# Side-chain substitutions in a minibinder against a DUF1330 domain-containing protein

A phenylalanine on a β-strand is the most distinctive residue of the site studied here, offering a binder both an aromatic ring and polar backbone groups. The target is a DUF1330 domain-containing protein from Pseudomonadota, and the binder is a helical minibinder of 63 residues. All structures and outcomes below are predictions from a structural model, plausible but unverified by measurement.

Target sequence: MSIEPTDEQLAALVERDGGGPINMLNLLKFKDLATYPDGSDADLSGRDAYLRYGVKVAELIAALGGAFVFSSEANTLVVGQSDLDWDMVVIVNYPSVQAFLEMTESQAYQDLYVHREAGLESQILLQC

Starting binder sequence: GEEEKRAELERILSNYRAMSNMFFGPPGAVERRLSKPAALETLLEFEEFSRRQFREFEERWGQ

Predicted starting complex, target first:
Amino acid sequence: MSIEPTDEQLAALVERDGGGPINMLNLLKFKDLATYPDGSDADLSGRDAYLRYGVKVAELIAALGGAFVFSSEANTLVVGQSDLDWDMVVIVNYPSVQAFLEMTESQAYQDLYVHREAGLESQILLQC
Amino acid sequence: GEEEKRAELERILSNYRAMSNMFFGPPGAVERRLSKPAALETLLEFEEFSRRQFREFEERWGQ
Repeated sequence: MSIEPTDEQLAALVERDGGGPINMLNLLKFKDLATYPDGSDADLSGRDAYLRYGVKVAELIAALGGAFVFSSEANTLVVGQSDLDWDMVVIVNYPSVQAFLEMTESQAYQDLYVHREAGLESQILLQC
Repeated sequence: GEEEKRAELERILSNYRAMSNMFFGPPGAVERRLSKPAALETLLEFEEFSRRQFREFEERWGQ
């Protein structure tokens, strides 16, 4: 399972950019327990490790004019198929594709990445 | 103007609601914070961030 975009996915995001505000739909699957590279916090849940990233990235998102606009536990799959029982749905609003990309390329974001990696098993990120 | 003030408050409230759901939505949220100091630390950071957003809003528009 992947938590990172491919080069092709990033190119498509840029190519299809309409220039206005976007919503990013997240489906999130957390690890049972955190897996930090140095072995720290090995009994912390994956969700709580991810939330270390989530709180700080919410600050970055607010600073650029975006916001978390929806979150919920992912409960019942009503139609379709998935190999994963997703844990959570999150929708984040960004002022533009450019704002999203600048944030993810920033040092401030990169400093938080270890928490995302420690806590997150898999993600779907769909630009709306 | 008033449109900017409203939009800013709506973003702050929306962010507060969504982030709160991430912390308190699943069962066992209290037990996780009682048993893991690191998990409580993250919740306290969220509270500080939220308080800062409202304080900055008040400073910009209401004071």

The phenylalanine is target F68. In the starting complex, binder helix 1 lies along its strand, where binder S14 and N15 hydrogen-bond to the F68 backbone and binder A18, M19 and M22 rest against the residue. Next to the strand, a target helix presents the nonpolar L51, V55 and A58 among the charged R47, D48, R52, K56 and E59. Binder helix 3 runs along this target helix, while binder helix 2 reaches its R47 and D48 end. Each mutant is made from, and compared with, the best design so far, called the baseline. Substitutions always refer to the binder.

(1) M19L, in helix 1, is predicted to be harmless, ranking about level with the baseline. The methionine lies against target V55 and F68, whereas the leucine leans on target A58. The patch appears to accept either medium-sized nonpolar side chain. The starting design remains the baseline.

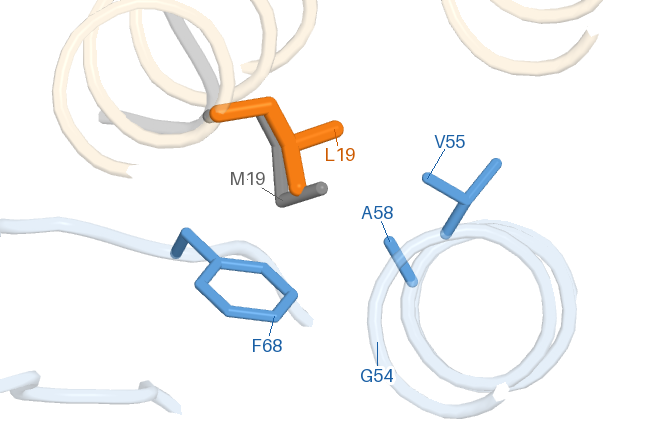
M19L with target G54, V55, A58 and F68; in the close-ups the old side chain is gray, the new one orange and the target's residues blue. The close-ups each come from a single predicted structure, whose polar contacts are dashed; the text follows the consensus of the predictions, so the two can differ.

(2) F23Y in helix 1 and E45Y in helix 3 together leave the prediction essentially unchanged. Binder Y23 keeps the phenylalanine's contact with target L51 and V55 and adds hydrogen bonding to their backbone. Binder E45 only grazes target V55 and K56, but Y45 settles against them and hydrogen-bonds to target E59. Elsewhere, binder K36 stops resting on target D43, and binder R33 comes near the like charge of target R47. These changes, or the cost of taking hydroxyl groups out of water, may cancel the gains. Neither substitution is kept.

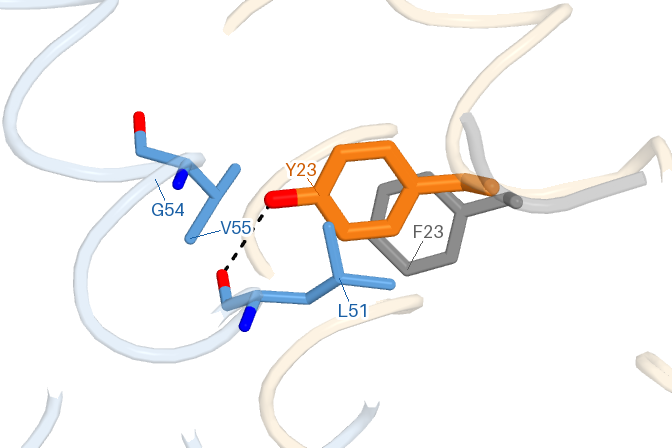
F23Y with target L51, G54 and V55.

(3) With R11K, near the start of helix 1, the predicted effect is neutral. The lysine lies against target A67 as the arginine does, and adds a hydrogen bond to the backbone of target G65. Both side chains have a long stem and a positive tip, which probably makes them interchangeable here. The baseline keeps R11.

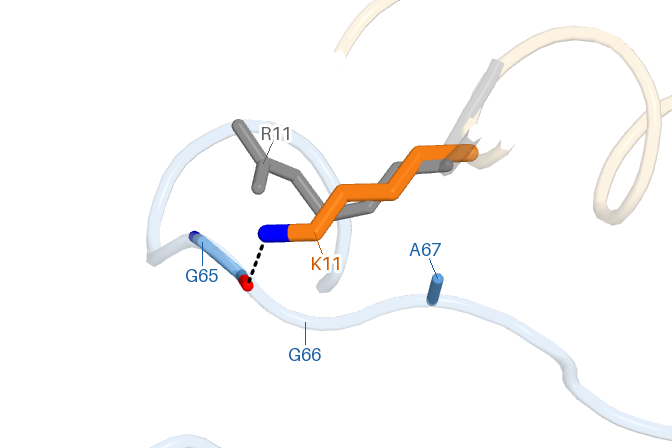
R11K with target G65, G66 and A67.

(4) The mutant carrying N21Y in helix 1 and E45W in helix 3 comes out behind in the prediction. Binder Y21 spreads over target S71, S72 and E73 but gives up the asparagine's hydrogen bond to the S71 backbone. Binder W45 covers target V55 and K56, while binder M22 loses touch with target V90. The larger rings may not repay the lost hydrogen bond and the looser seating of M22, although the two substitutions cannot be judged separately. Both are discarded.

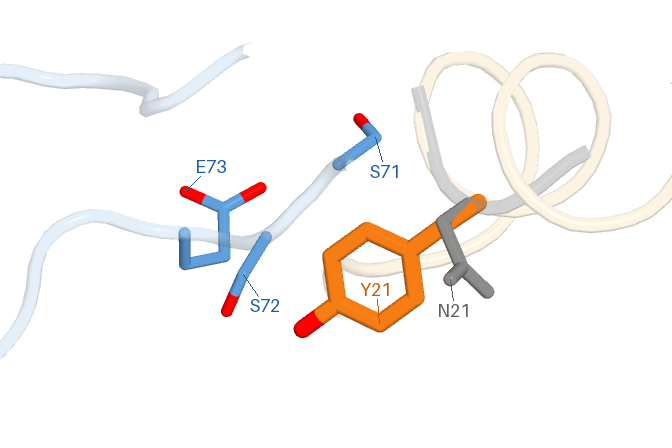
N21Y with target S71, S72 and E73.

(5) F23L, combined with R32Y in helix 2, ranks about the same as the baseline. Binder L23 hardly reaches target L51 and no longer covers V55. Binder R32 forms a salt bridge with target D48 but also sits near the positive target R47. The tyrosine replaces this mixed arrangement with contact on target S45 and D48 and a hydrogen bond to the S45 backbone. Either both changes are minor or one offsets the other, and the baseline stands.

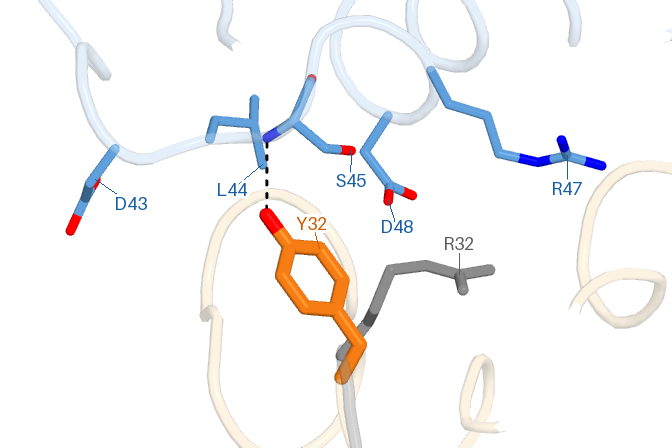
R32Y with target D43, L44, S45, R47 and D48.

(6) K36L, in the loop before helix 3, and F49K, within that helix, are strongly disfavored by the calculation as a pair. The model cannot place this mutant on the target with confidence, so its contacts are unknown. In the baseline, binder K36 forms a salt bridge with target D43, and binder F49 lies over target A58 and E59. Losing the ring's nonpolar cover is one possible cause, and putting leucine beside an acidic loop is another. The pair is dropped.

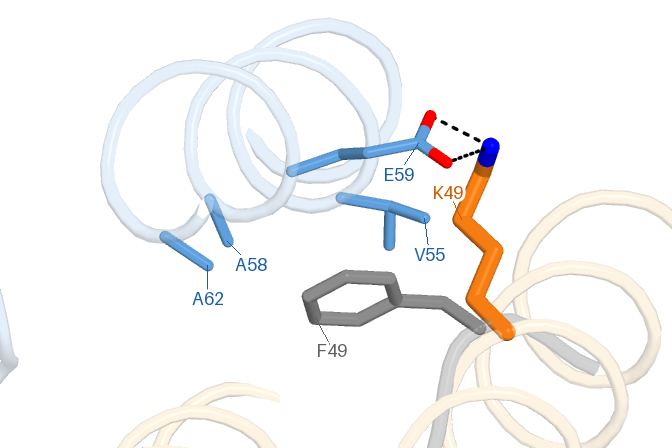
F49K with target V55, A58, E59 and A62.

(7) A38F, in helix 3, is predicted to be harmful. The alanine makes only glancing contact with target D41, L44 and R52. The phenylalanine presses on target R52, but binder R32 loses its salt bridge to target D48, and binder A39 also parts from D48. A bulky side chain here seems to push its neighbors off the target, so A38 is retained.

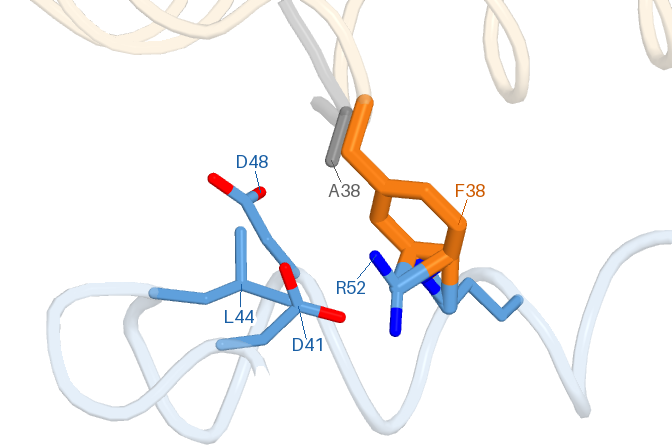
A38F with target D41, L44, D48 and R52.

(8) R11Y together with A38M ranks far worse, and no reliable bound arrangement emerges. The baseline's arginine beside target A67 becomes an uncharged ring, and its small alanine near target L44 and R52 becomes a long chain. Crowding at binder position 38 would agree with the A38F result, but either substitution could be responsible. Neither is carried forward.

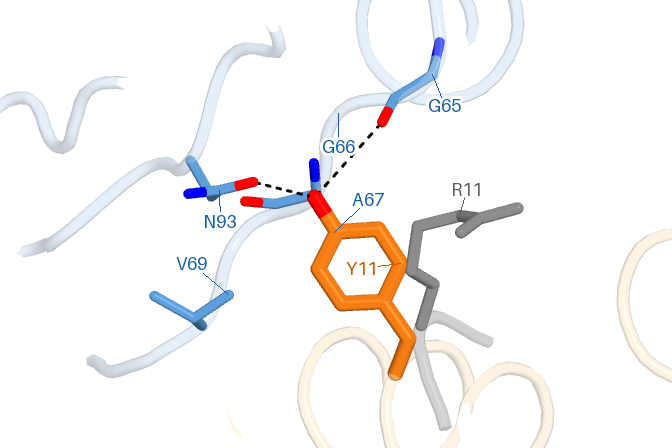
R11Y with target G65, G66, A67, V69 and N93.

(9) For E45R and F46Y, neighbors in helix 3, the combined predicted effect is negative. Binder R45 stays as loosely associated with target V55 and K56 as the glutamate is, and binder Y46 keeps the ring contact with V55. The one loss is in helix 1, where binder M22 separates from target F68. That loss, a positive charge near target K56, or a hydroxyl without a partner could each contribute. The baseline is unchanged.

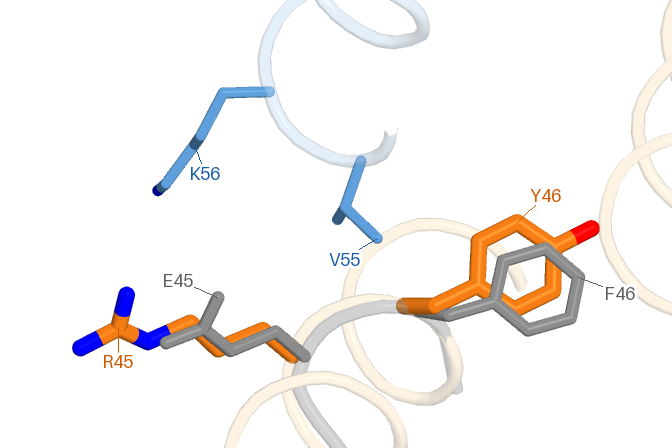
F46Y and E45R with target V55 and K56.

(10) Pairing R11M with F49Y gives a mutant that ranks worse. Binder M11 still lies against target A67, though it carries no charge. Binder Y49 touches target E59 but lacks the phenylalanine's contact with A58. The penalty may come from weaker cover of that nonpolar spot or from the missing charge at position 11. Both original residues stay.

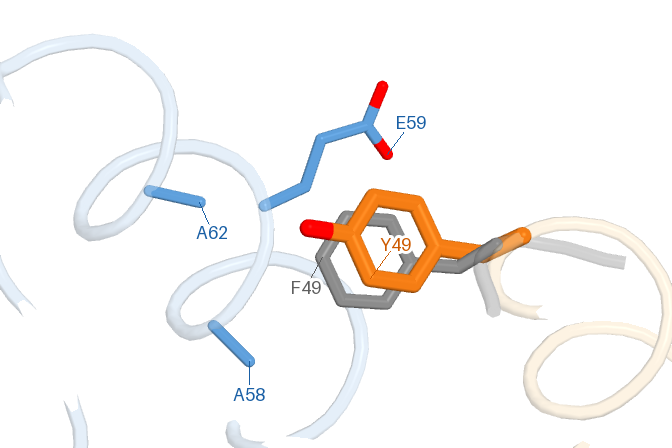
F49Y with target A58, E59 and A62.

(11) N15T, in helix 1, comes out ahead in the prediction. The asparagine hydrogen-bonds to the backbone of target F68. The threonine preserves that bond and also nestles against F68, and a hydrogen bond appears between the two main chains. Its short, branched side chain, with a hydroxyl and a methyl group, probably lets the helix sit closer to the strand while suiting both the polar and nonpolar parts of F68. This mutant becomes the baseline.

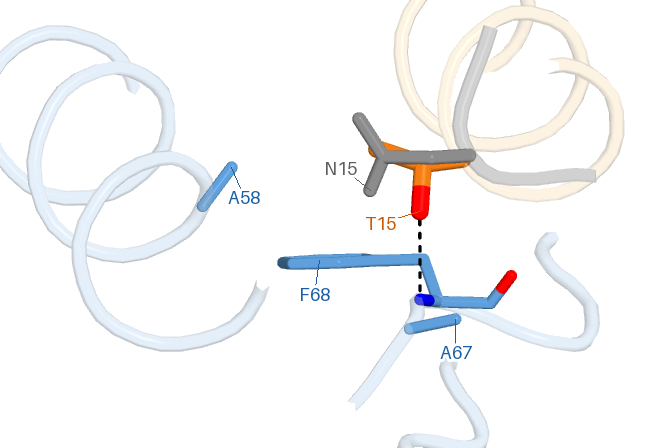
N15T with target A58, A67 and F68.

(12) P26E and K36N, in the loops on either side of helix 2, are jointly favored by the calculation. Binder P26 rests on target R47 and E73, whereas E26 stays on R47 and forms a salt bridge with it. Binder N36 gives up the lysine's salt bridge to target D43 and only brushes D43 and L44. The main-chain hydrogen bond between binder T15 and target F68 also disappears. Charge pairing with R47 is the most visible reason for the gain, though neither substitution is tested alone. Both join N15T in the baseline.

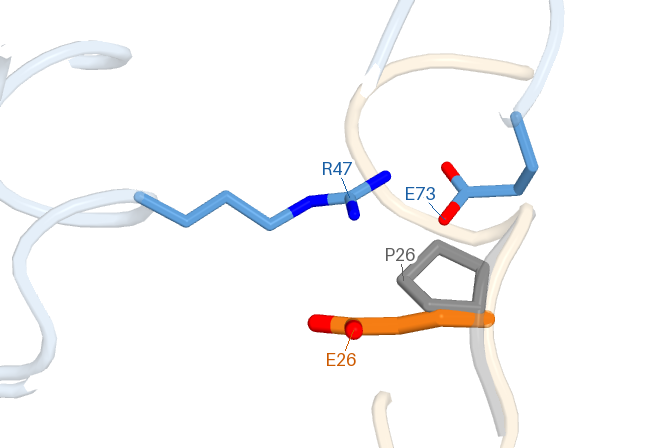
P26E with target R47 and E73.

(13) R11A and G25L, at opposite ends of helix 1, together rank worse. The alanine is too short to keep much contact with target A67. The leucine reaches target E73, which the glycine scarcely touches, placing a nonpolar group against an acidic one. Glycine at the end of a helix also often helps the chain turn, so either substitution may carry a cost. The pair is not kept.

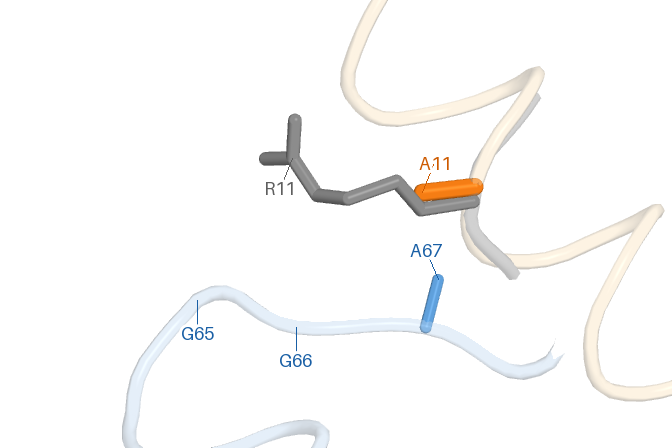
R11A with target G65, G66 and A67.

(14) T15H is disfavored by the calculation. The histidine touches more of the target than the threonine does, lying against A58, A67 and F68 and hydrogen-bonding to the backbone of A58 and F68. The main-chain bond to F68 returns as well. These contacts do not explain the outcome, although an imidazole ring may be costly to bury in a space that suits threonine. The baseline keeps T15.

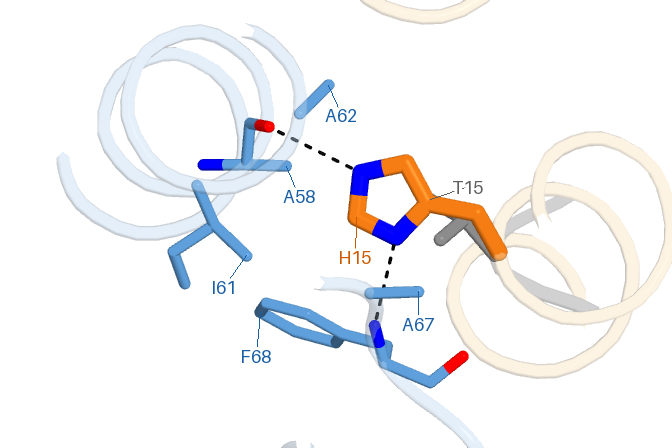
T15H with target A58, I61, A62, A67 and F68.

(15) M19L, now made on the baseline containing T15, E26 and N36, again has no appreciable predicted effect. Here the methionine spans target V55, A58 and F68, and the leucine keeps the latter two. Binder T15 regains its main-chain bond to F68, while binder A18 loses contact with target F70. The agreement across both backgrounds suggests that leucine fills this space adequately. M19 stays.

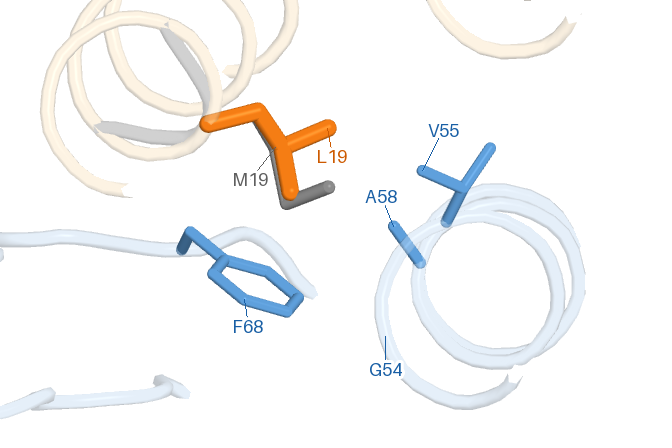
M19L with target G54, V55, A58 and F68.

(16) S14R in helix 1 with T42D in helix 3 falls far behind in the prediction. Binder R14 trades the serine's hydrogen bond to the target F68 backbone for one to V69, and leans on F68. Binder D42 forms a salt bridge with target R52 but abandons target L51, and binder E45 pairs with target K56. Meanwhile binder T15 loses its hydrogen bond to F68, A18 leaves target F70, and M22 leaves F68. The new salt bridges apparently cannot make up for this disruption along the strand and the uncovering of L51. Both substitutions are rejected.

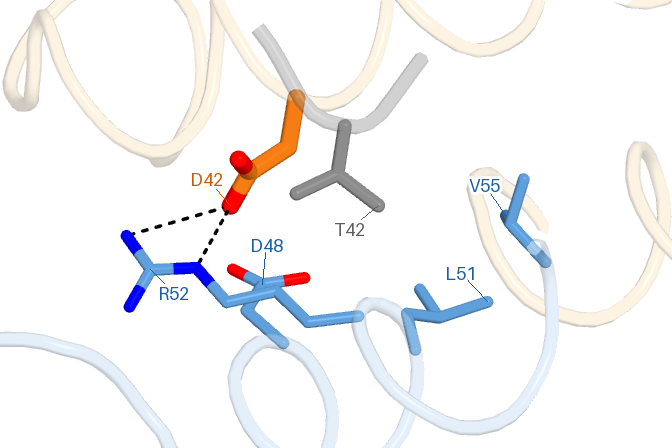
T42D with target D48, L51, R52 and V55.

(17) M19Y is predicted to be very harmful. The tyrosine keeps the methionine's contacts with target V55, A58 and F68, and also reaches target G54 and hydrogen-bonds to its backbone. However, binder A18 lifts off target F70, and binder E26 comes near the like charge of target D48. Because M19L also loses the F70 contact without penalty, that loss is unlikely to be the whole cause. More plausibly, a large, rigid ring with a polar tip fits poorly where methionine and leucine fit. The baseline keeps M19.

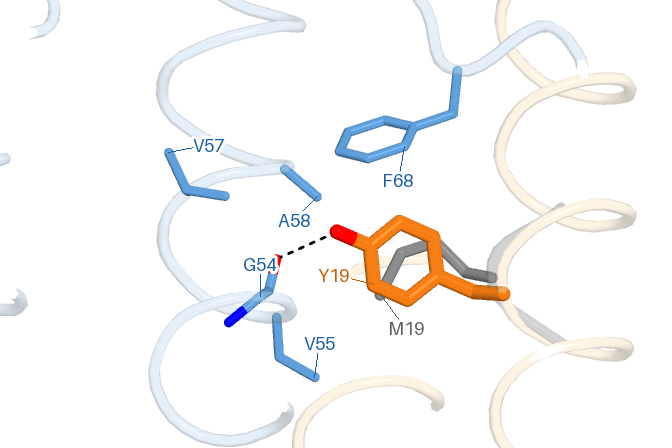
M19Y with target G54, V55, V57, A58 and F68.

(18) E47L and Q53K, both in helix 3, are predicted to be helpful as a pair. Binder Q53 only skims target A62, whereas K53 forms a salt bridge with target E59. Binder position 47 makes no lasting target contact as either residue, so any effect of the leucine is probably indirect, through helix stability or overall charge. Elsewhere, binder T15 recovers its main-chain bond to target F68, while binder R32 loses its salt bridge to target D48 and binder F46 leaves target V55. The pairing with E59 is a plausible source of the gain, but it is not isolated. This mutant becomes the baseline.

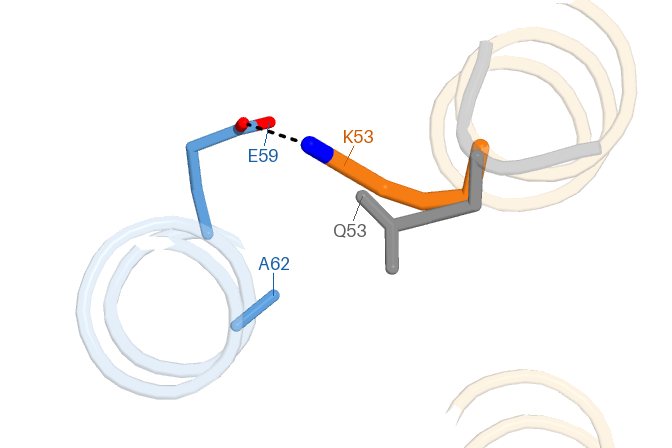
Q53K with target E59 and A62.

The best design overall carries N15T, P26E, K36N, E47L and Q53K. It ranks far better than the starting design, and its interface is predicted with confidence.

Final binder sequence: GEEEKRAELERILSTYRAMSNMFFGEPGAVERRLSNPAALETLLEFLEFSRRKFREFEERWGQ

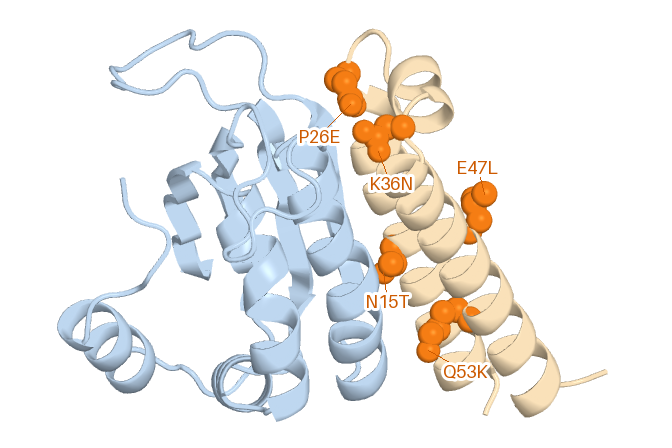
The whole final complex, with the target pale blue, the binder pale orange and the side chains that differ from the start shown as orange spheres.

The predictions favor a binder that sits closely along the target's F68 strand with compact side chains. Binder S14 and T15 hydrogen-bond to the F68 backbone, A18 lies against target F68 and F70, and N21 bonds to the target S71 backbone. The clearest single preference is at binder position 15, where threonine ranks above both asparagine and histidine.

Beside the strand, the calculation favors nonpolar cover of moderate size. Binder position 19 accepts methionine or leucine over target A58 and F68, and binder M22 reaches target L51, F68, M88 and V90. Binder T42 and F49 cover target L51 and A58, and mutants that replace them rank worse, although always with a second substitution present. Binder position 23 appears more tolerant.

At the rim, the favored design pairs opposite charges: binder E26 with target R47, R33 with target D48, E45 with target K56, and R52 and K53 with target E59. A long, positive side chain also seems preferred at binder position 11, though the evidence against other residues there comes only from double mutants. The predictions argue against tyrosine at binder position 19, bulk at position 38, and added hydrogen bonds or salt bridges that come at the expense of the fit around target F68.